# Shaping a nanobody against an MHC class I antigen

The target is a protein from Dolichocephalovirinae annotated as an MHC class I antigen, and the sequence used may cover only one domain.

Target sequence: MYSGPLRISEGERFALDSYGNGAAYTFRDKTGKESVWMQDDDASAFRETYDALQTLLPSFGPDEILGILWNDHDYGAAASPDADA

Its site is mostly helical, with a hydrophobic patch (Ala52, Leu53, Leu56, Leu57, Ile68), polar residues (Thr49, His73, Tyr75) and several acids (Asp41, Asp42, Glu48, Asp72, Asp74).

The binder is a 125-residue nanobody with three binding loops, CDR1 to CDR3, and initially it cannot be placed confidently on the target.

Starting sequence: DVQLVESGGGLVQPGGSLRLSCAASGFLFFTNGMGWFRQAPGKEREFIGAILAVGDRTYYADSEQGRFTISRDNSKNTLYLQMNSLRPEDTAVYYCAKLSRPRGRVSSPSNYSYWGQGTLVTVSS

All structures and outcomes here are computed predictions, so real binding may differ. Each heading names mutations in the binder, and each mutant is compared with the baseline, the best design so far.

## Phenylalanine in place of Val54, lysine in place of Arg101

Predicted affinity decreases, and the starting design remains the baseline. Neither design has a reliable position on the target, so contacts cannot explain the difference.

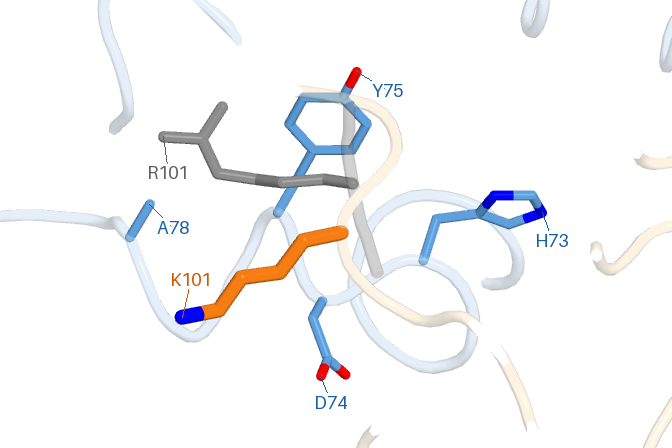
Lysine in place of Arg101 near target His73, Asp74 and Tyr75, with the old side chain gray, the new one orange and the target blue. These views use one predicted model apiece and draw its polar contacts as dashes; the description keeps to bonds found in a majority of the models.

## Arginine in place of Phe30, phenylalanine in place of Ala53, asparagine in place of Arg103, tyrosine in place of Gly104

Predicted affinity increases, and this mutant becomes the baseline. A defined complex appears, with Phe53 in CDR2 lying against target Ala52, Leu53 and Leu56. Binder Arg30 grazes target Leu56, Leu57 and Phe60, binder Asn103 brushes target Ala45, and binder Tyr104 has no consistent partner.

Covering hydrophobic surface with an aromatic ring plausibly helps, but the four mutations cannot be credited separately.

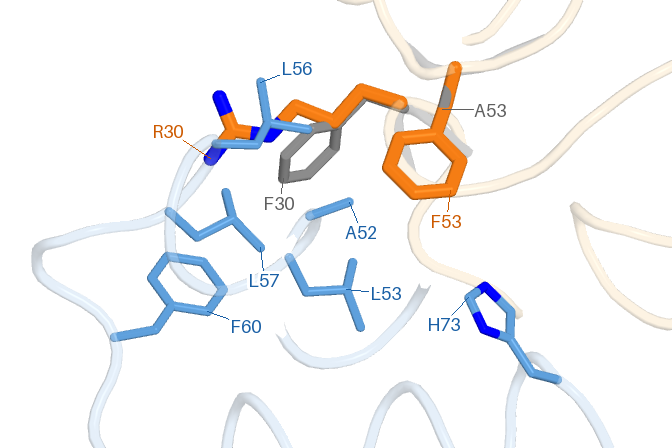
Phenylalanine in place of Ala53 and arginine in place of Phe30, near target Ala52, Leu53, Leu56 and Leu57.

## Asparagine in place of Phe27, lysine in place of Leu28, tyrosine in place of Thr31, isoleucine in place of Ser113

This mutant comes out far behind in the prediction and loses its defined placement. In the baseline's CDR1, Leu28 rests on target Phe60 and Ile68, and Thr31 on target Leu53, Leu57 and Ile68. Charge or extra bulk may fit poorly on this nonpolar surface. Isoleucine also lacks the hydroxyl of binder Ser113, which hydrogen-bonds to target Asp74.

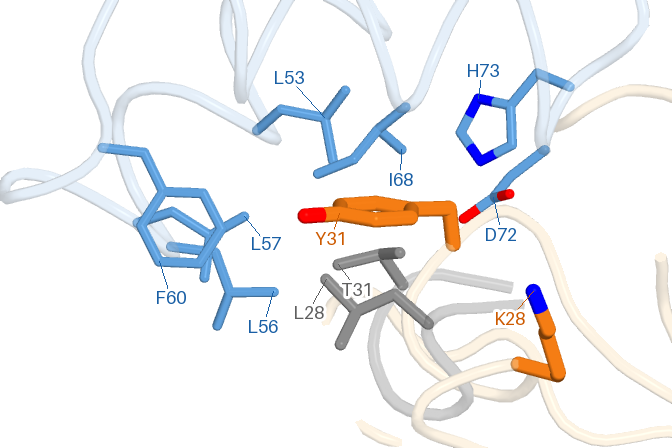
Tyrosine in place of Thr31 and lysine in place of Leu28, near target Leu53, Leu57, Phe60 and Ile68.

## Glycine in place of Pro102, aspartate in place of Arg105

Predicted affinity falls sharply, and the docking becomes uncertain. Binder Pro102 sits against target Thr49 and His73 in the baseline, while binder Arg105 has no regular contact. Glycine may loosen CDR3, or the acidic target may repel aspartate.

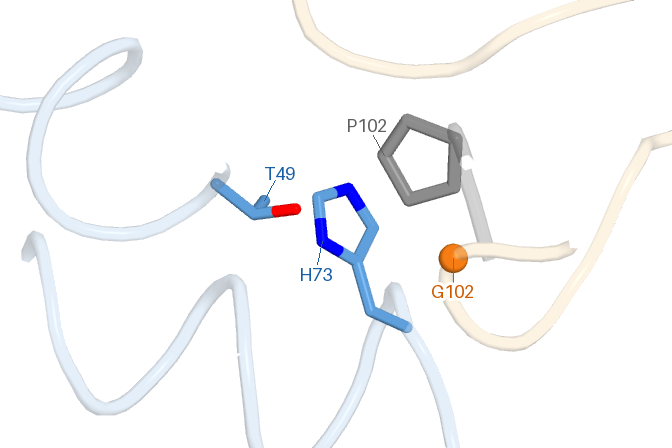
Glycine in place of Pro102, near target Thr49 and His73.

## Histidine in place of Arg30

This single mutation is predicted to destabilize the complex, leaving no clear binding position. The arginine only skims target Leu56, Leu57 and Phe60, so contacts explain little. Its positive charge may help at longer range.

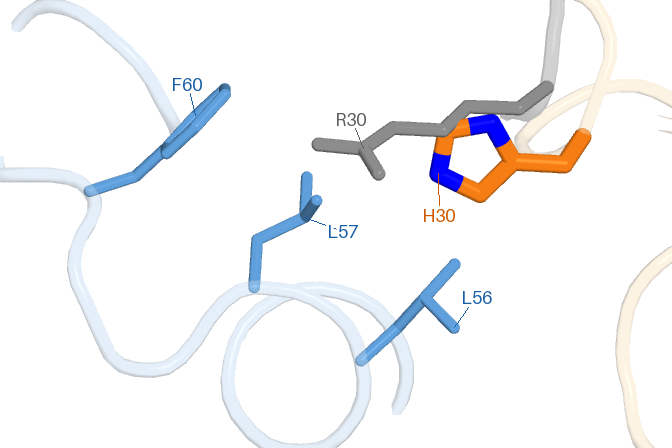
Histidine in place of Arg30, near target Leu56, Leu57 and Phe60.

## Methionine in place of Arg30, tyrosine in place of Phe53

Predicted affinity decreases, again without a dependable placement. Tyrosine adds a hydroxyl that may be costly to bury against target Ala52, Leu53 and Leu56, but losing the arginine could be enough.

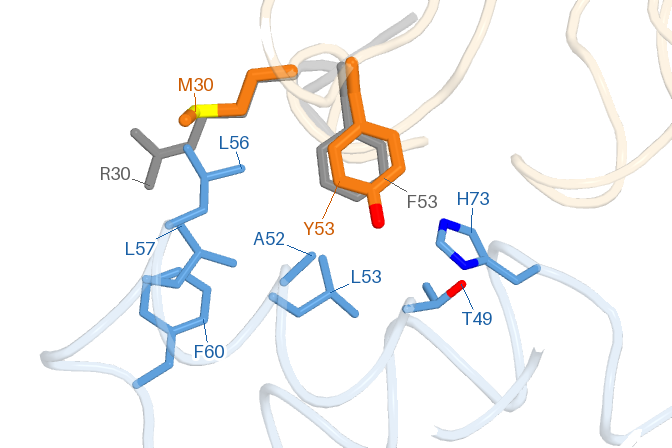
Tyrosine in place of Phe53 and methionine in place of Arg30, near target Ala52, Leu53, Leu56 and Leu57.

## Aspartate in place of Val54, alanine in place of Pro102

The pair comes out ahead in the prediction and is carried forward. Binder Asp54 sits more firmly on target Ala52 than valine does, despite the like charge of nearby target Glu48. Binder Ala102 only brushes target Ala45 and Thr49, so proline's closer packing is dispensable here.

Elsewhere, binder Phe53 gains packing with target His73, and binder Ser100 with target Asp74, while binder Leu28 loses its contacts. The gain may reflect a resettling of the whole interface.

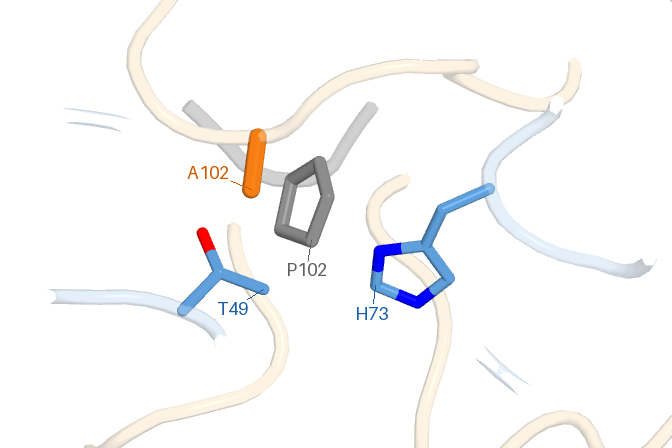
Alanine in place of Pro102, near target Thr49 and His73.

## Aspartate in place of Asn32, methionine in place of Phe53, glutamate in place of Asp54, lysine in place of Tyr104

Predicted affinity falls steeply, and no convincing complex forms. The mutant gives up aromatic rings that lie on the target's hydrophobic patch and Asp42. It also puts an acid at a position near target Asp72. Any of these could contribute.

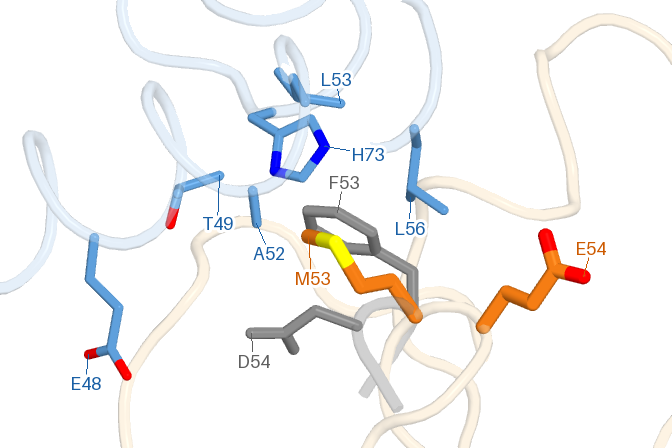
Methionine in place of Phe53 and glutamate in place of Asp54, near target Glu48, Ala52 and Leu53.

## Histidine in place of Arg101, glycine in place of Ser113

These CDR3 mutations are predicted to destabilize the complex greatly. Histidine keeps arginine's packing against target Tyr75, adds packing with target His73 and Asp74, and hydrogen-bonds to that His73's backbone. Glycine, however, loses serine's hydrogen bond to target Asp74. The added contacts apparently cannot offset losing that bond, the positive charge, or both.

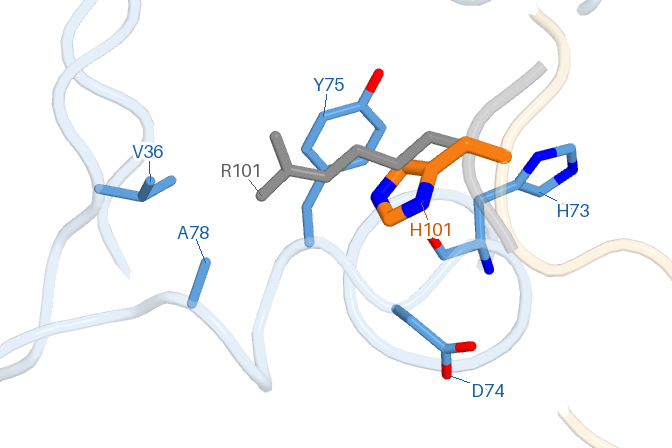
Histidine in place of Arg101, near target His73, Asp74 and Tyr75.

## Leucine in place of Phe53, glycine in place of Asn103

Predicted affinity decreases. The new leucine still meets target Ala52 and Leu53 but lacks the ring's reach to target Thr49 and His73, suggesting that size and shape matter alongside hydrophobicity. Glycine drops light contacts with target Glu48 and Thr49, and binder Asp54 slips off target Ala52.

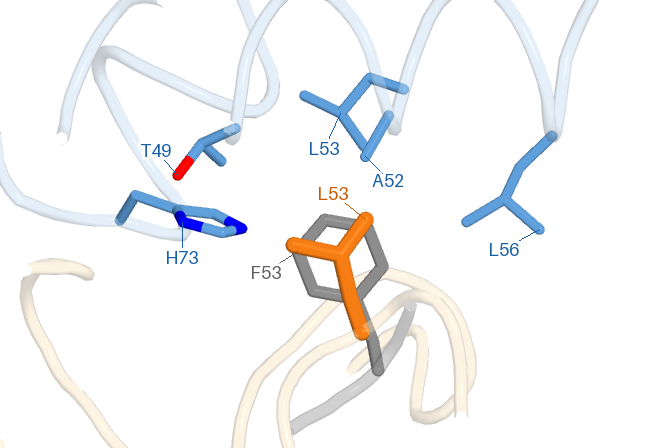
Leucine in place of Phe53, near target Thr49, Ala52, Leu53 and His73.

## Leucine in place of Phe53, alanine in place of Tyr104

Here predicted affinity falls a long way, and the placement becomes unreliable. The leucine is shared with the previous mutant, so the larger loss suggests that binder Tyr104, which lies against target Asp42, is harder to spare than binder Asn103.

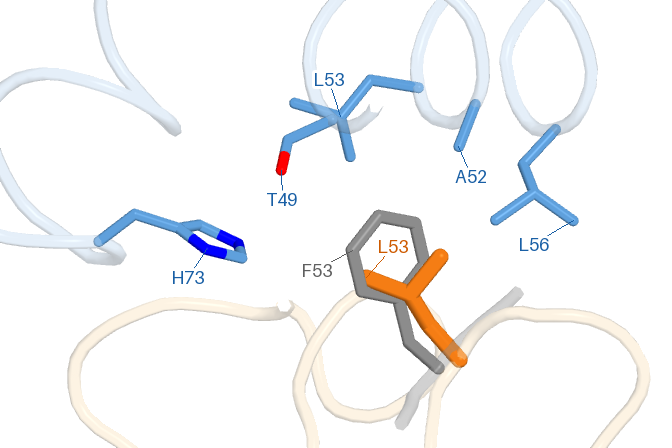
Leucine in place of Phe53, beside target Ala52, Leu53 and Leu56.

## Glutamate in place of Pro109

Predicted affinity rises, and the glutamate joins the baseline. Neither residue at this CDR3 position touches the target consistently, but binder Tyr104 gains packing with target Ala45. The effect is probably indirect, perhaps because removing proline lets the loop adjust.

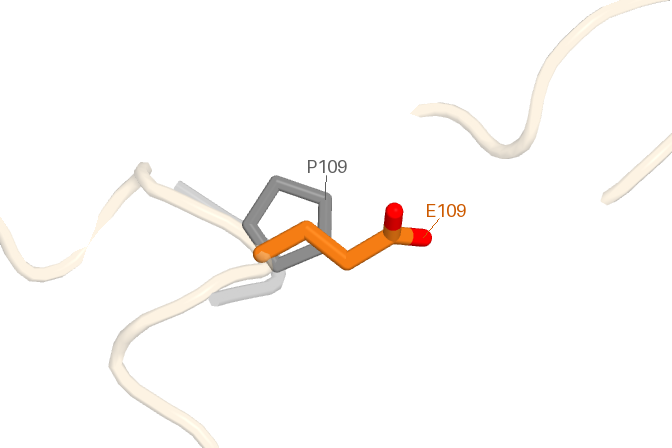
Glutamate in place of Pro109, with no target residue close enough to draw.

## Leucine in place of Arg101

This mutation alone puts the design far behind in the prediction. Arginine lies against target Tyr75, whereas leucine merely grazes target His73. Binder Asn103 also loses its packing with target Ala45 and its hydrogen bond to target Thr49. A long, positive side chain probably suits these acidic surroundings and helps seat CDR3.

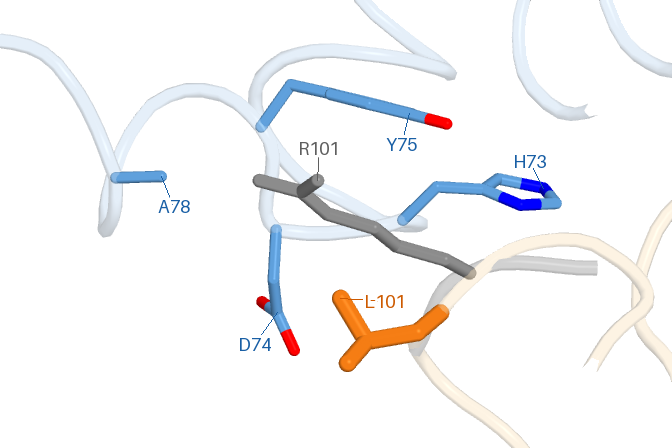
Leucine in place of Arg101, near target His73, Asp74 and Tyr75.

## Leucine in place of Thr31, tyrosine in place of Phe53, glycine in place of Asp54, tyrosine in place of Ser113

Predicted affinity decreases greatly, with no trustworthy docking. All four original residues touch the target, the first three on its hydrophobic patch and the serine at its Asp74. The larger replacements may crowd the interface, though no single cause is isolated.

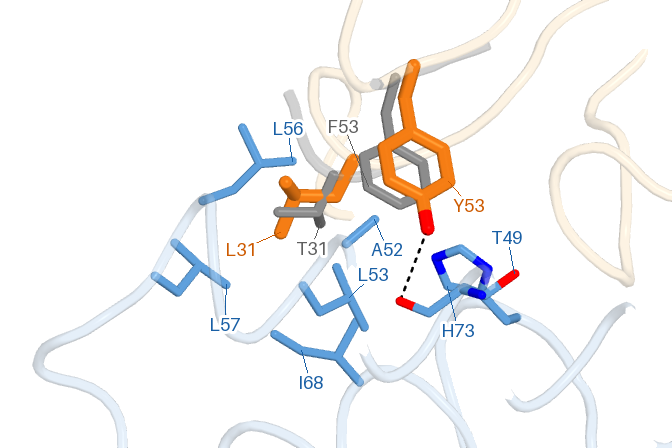
Tyrosine in place of Phe53 and leucine in place of Thr31, near target Leu53, Leu57 and His73.

## Asparagine in place of Asp54, glutamate in place of Ser100

The pair is predicted to destabilize the complex severely, leaving its arrangement unresolved. Binder Ser100 hydrogen-bonds to target Asp74 in the baseline, so glutamate would set one acid against another. Repulsion is a likely cause, although the asparagine may contribute.

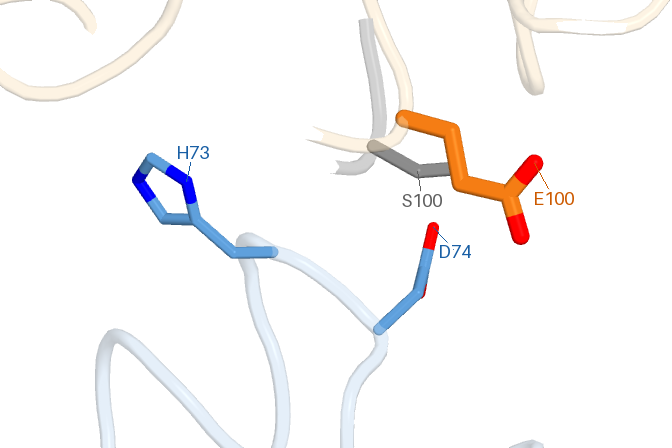
Glutamate in place of Ser100, near target His73 and Asp74.

## Arginine in place of Ser100, asparagine in place of Tyr104

This mutant comes out behind in the prediction. Arginine forms a salt bridge with target Asp74, but asparagine loses tyrosine's hydrogen bond to target Asp42 and its packing there and on target Ala45. Binder Asn103 also loses its hold on target Ala45, Glu48 and Thr49. The salt bridge seems too little to repay these losses.

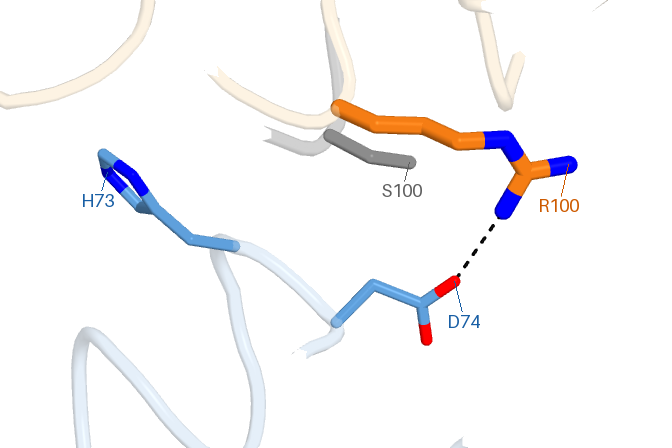
Arginine in place of Ser100, near target His73 and Asp74.

## Asparagine in place of Phe53, isoleucine in place of Leu99

Predicted affinity falls heavily, and the binder has no settled position. Binder Phe53 spans target Thr49, Ala52, Leu53, Leu56 and His73 in the baseline, while binder Leu99 just reaches target Asp72. Trading the broad ring for a small polar amide is the likelier cause.

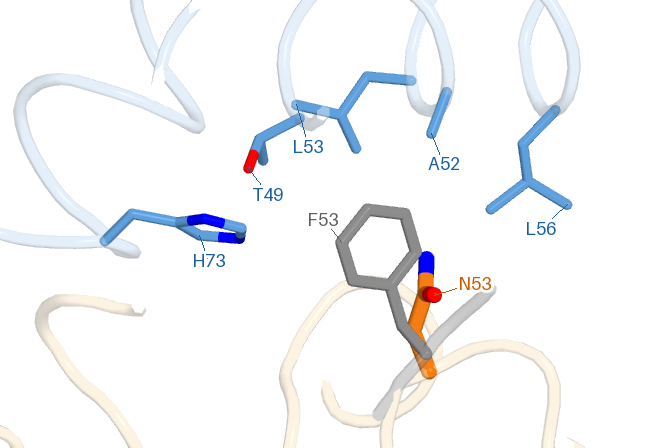
Asparagine in place of Phe53, near target Ala52, Leu53 and Leu56.

## Isoleucine in place of Leu28

Predicted affinity decreases. In the current baseline, binder Leu28 again rests on target Ile68, whereas isoleucine only skims target Ile68 and Asp72. The two side chains are isomers, so branching nearer the backbone probably worsens the fit.

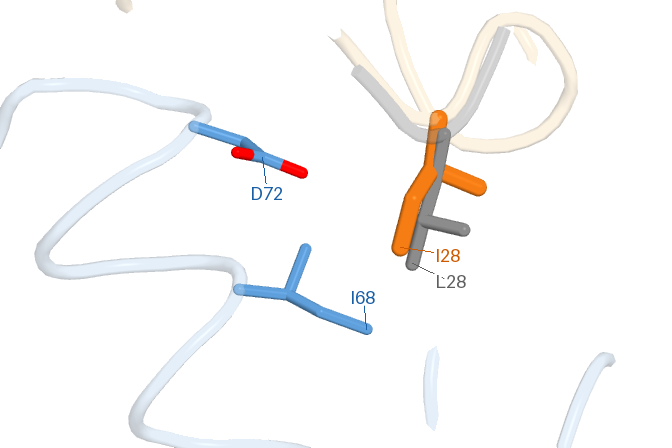
Isoleucine in place of Leu28, near target Ile68 and Asp72.

## Glutamate in place of Leu52, lysine in place of Arg57

These CDR2 mutations are predicted to stabilize the complex, and both are kept. Lysine preserves arginine's salt bridge with target Glu48, and binder position 52 has no lasting contact before or after. Binder Ala102 gains packing with target Thr49, but the mutated residues' own contacts do not explain the improvement.

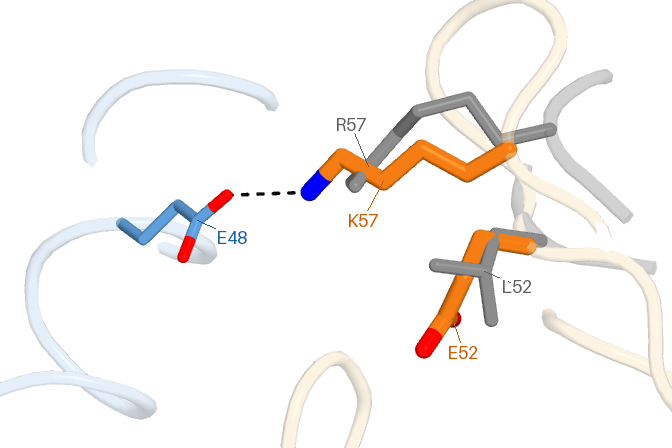
Lysine in place of Arg57 and glutamate in place of Leu52, with target Glu48.

## What this target wants from a binder

That last mutant is the best design, far ahead of the start in the prediction, with an interface modelled at moderate confidence. Its new residues are Arg30, Glu52, Phe53, Asp54, Lys57, Ala102, Asn103, Tyr104 and Glu109.

Final sequence: DVQLVESGGGLVQPGGSLRLSCAASGFLFRTNGMGWFRQAPGKEREFIGAIEFDGDKTYYADSEQGRFTISRDNSKNTLYLQMNSLRPEDTAVYYCAKLSRANYRVSSESNYSYWGQGTLVTVSS

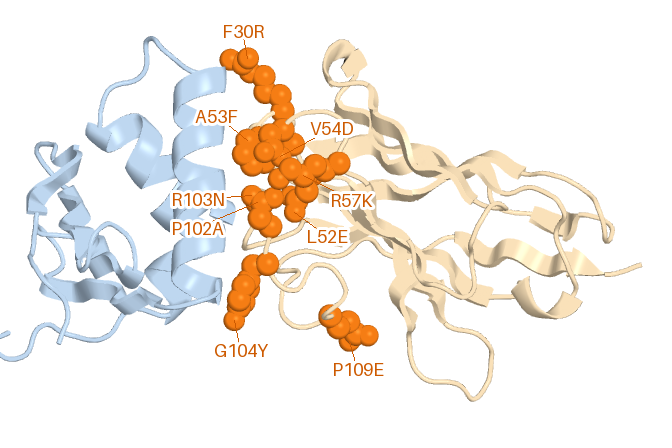
The final complex, with the target pale blue, the binder pale orange and side chains that differ from the start as orange spheres.

On the hydrophobic patch, the predictions favor phenylalanine at binder position 53, supported by binder Thr31, whose backbone also hydrogen-bonds to target His73. Nearby in CDR1, they prefer Leu28 to isoleucine and Arg30 to histidine.

Around the target's acids, they favor positive side chains and hydrogen-bond donors. Binder Lys57 pairs with target Glu48, and binder Arg101 pairs with target Asp42 while resting on target Tyr75. Binder Ser100 and Ser113 hydrogen-bond to target Asp74, and binder Lys98 to the backbone of target Asp72. Along the helix, binder Ala102 (through its backbone) and Asn103 hydrogen-bond to target Thr49, while binder Tyr104 covers target Asp42 and Ala45.

The predictions disfavor leucine at binder position 101. They also suggest avoiding smaller or more polar replacements for binder Phe53, an acid facing target Asp74, and the loss of binder Tyr104 or Ser113, though these lessons come from combined mutations. Acids appear in improved mutants at binder positions 52, 54 and 109, so where a charge sits seems to matter more than the binder's net charge.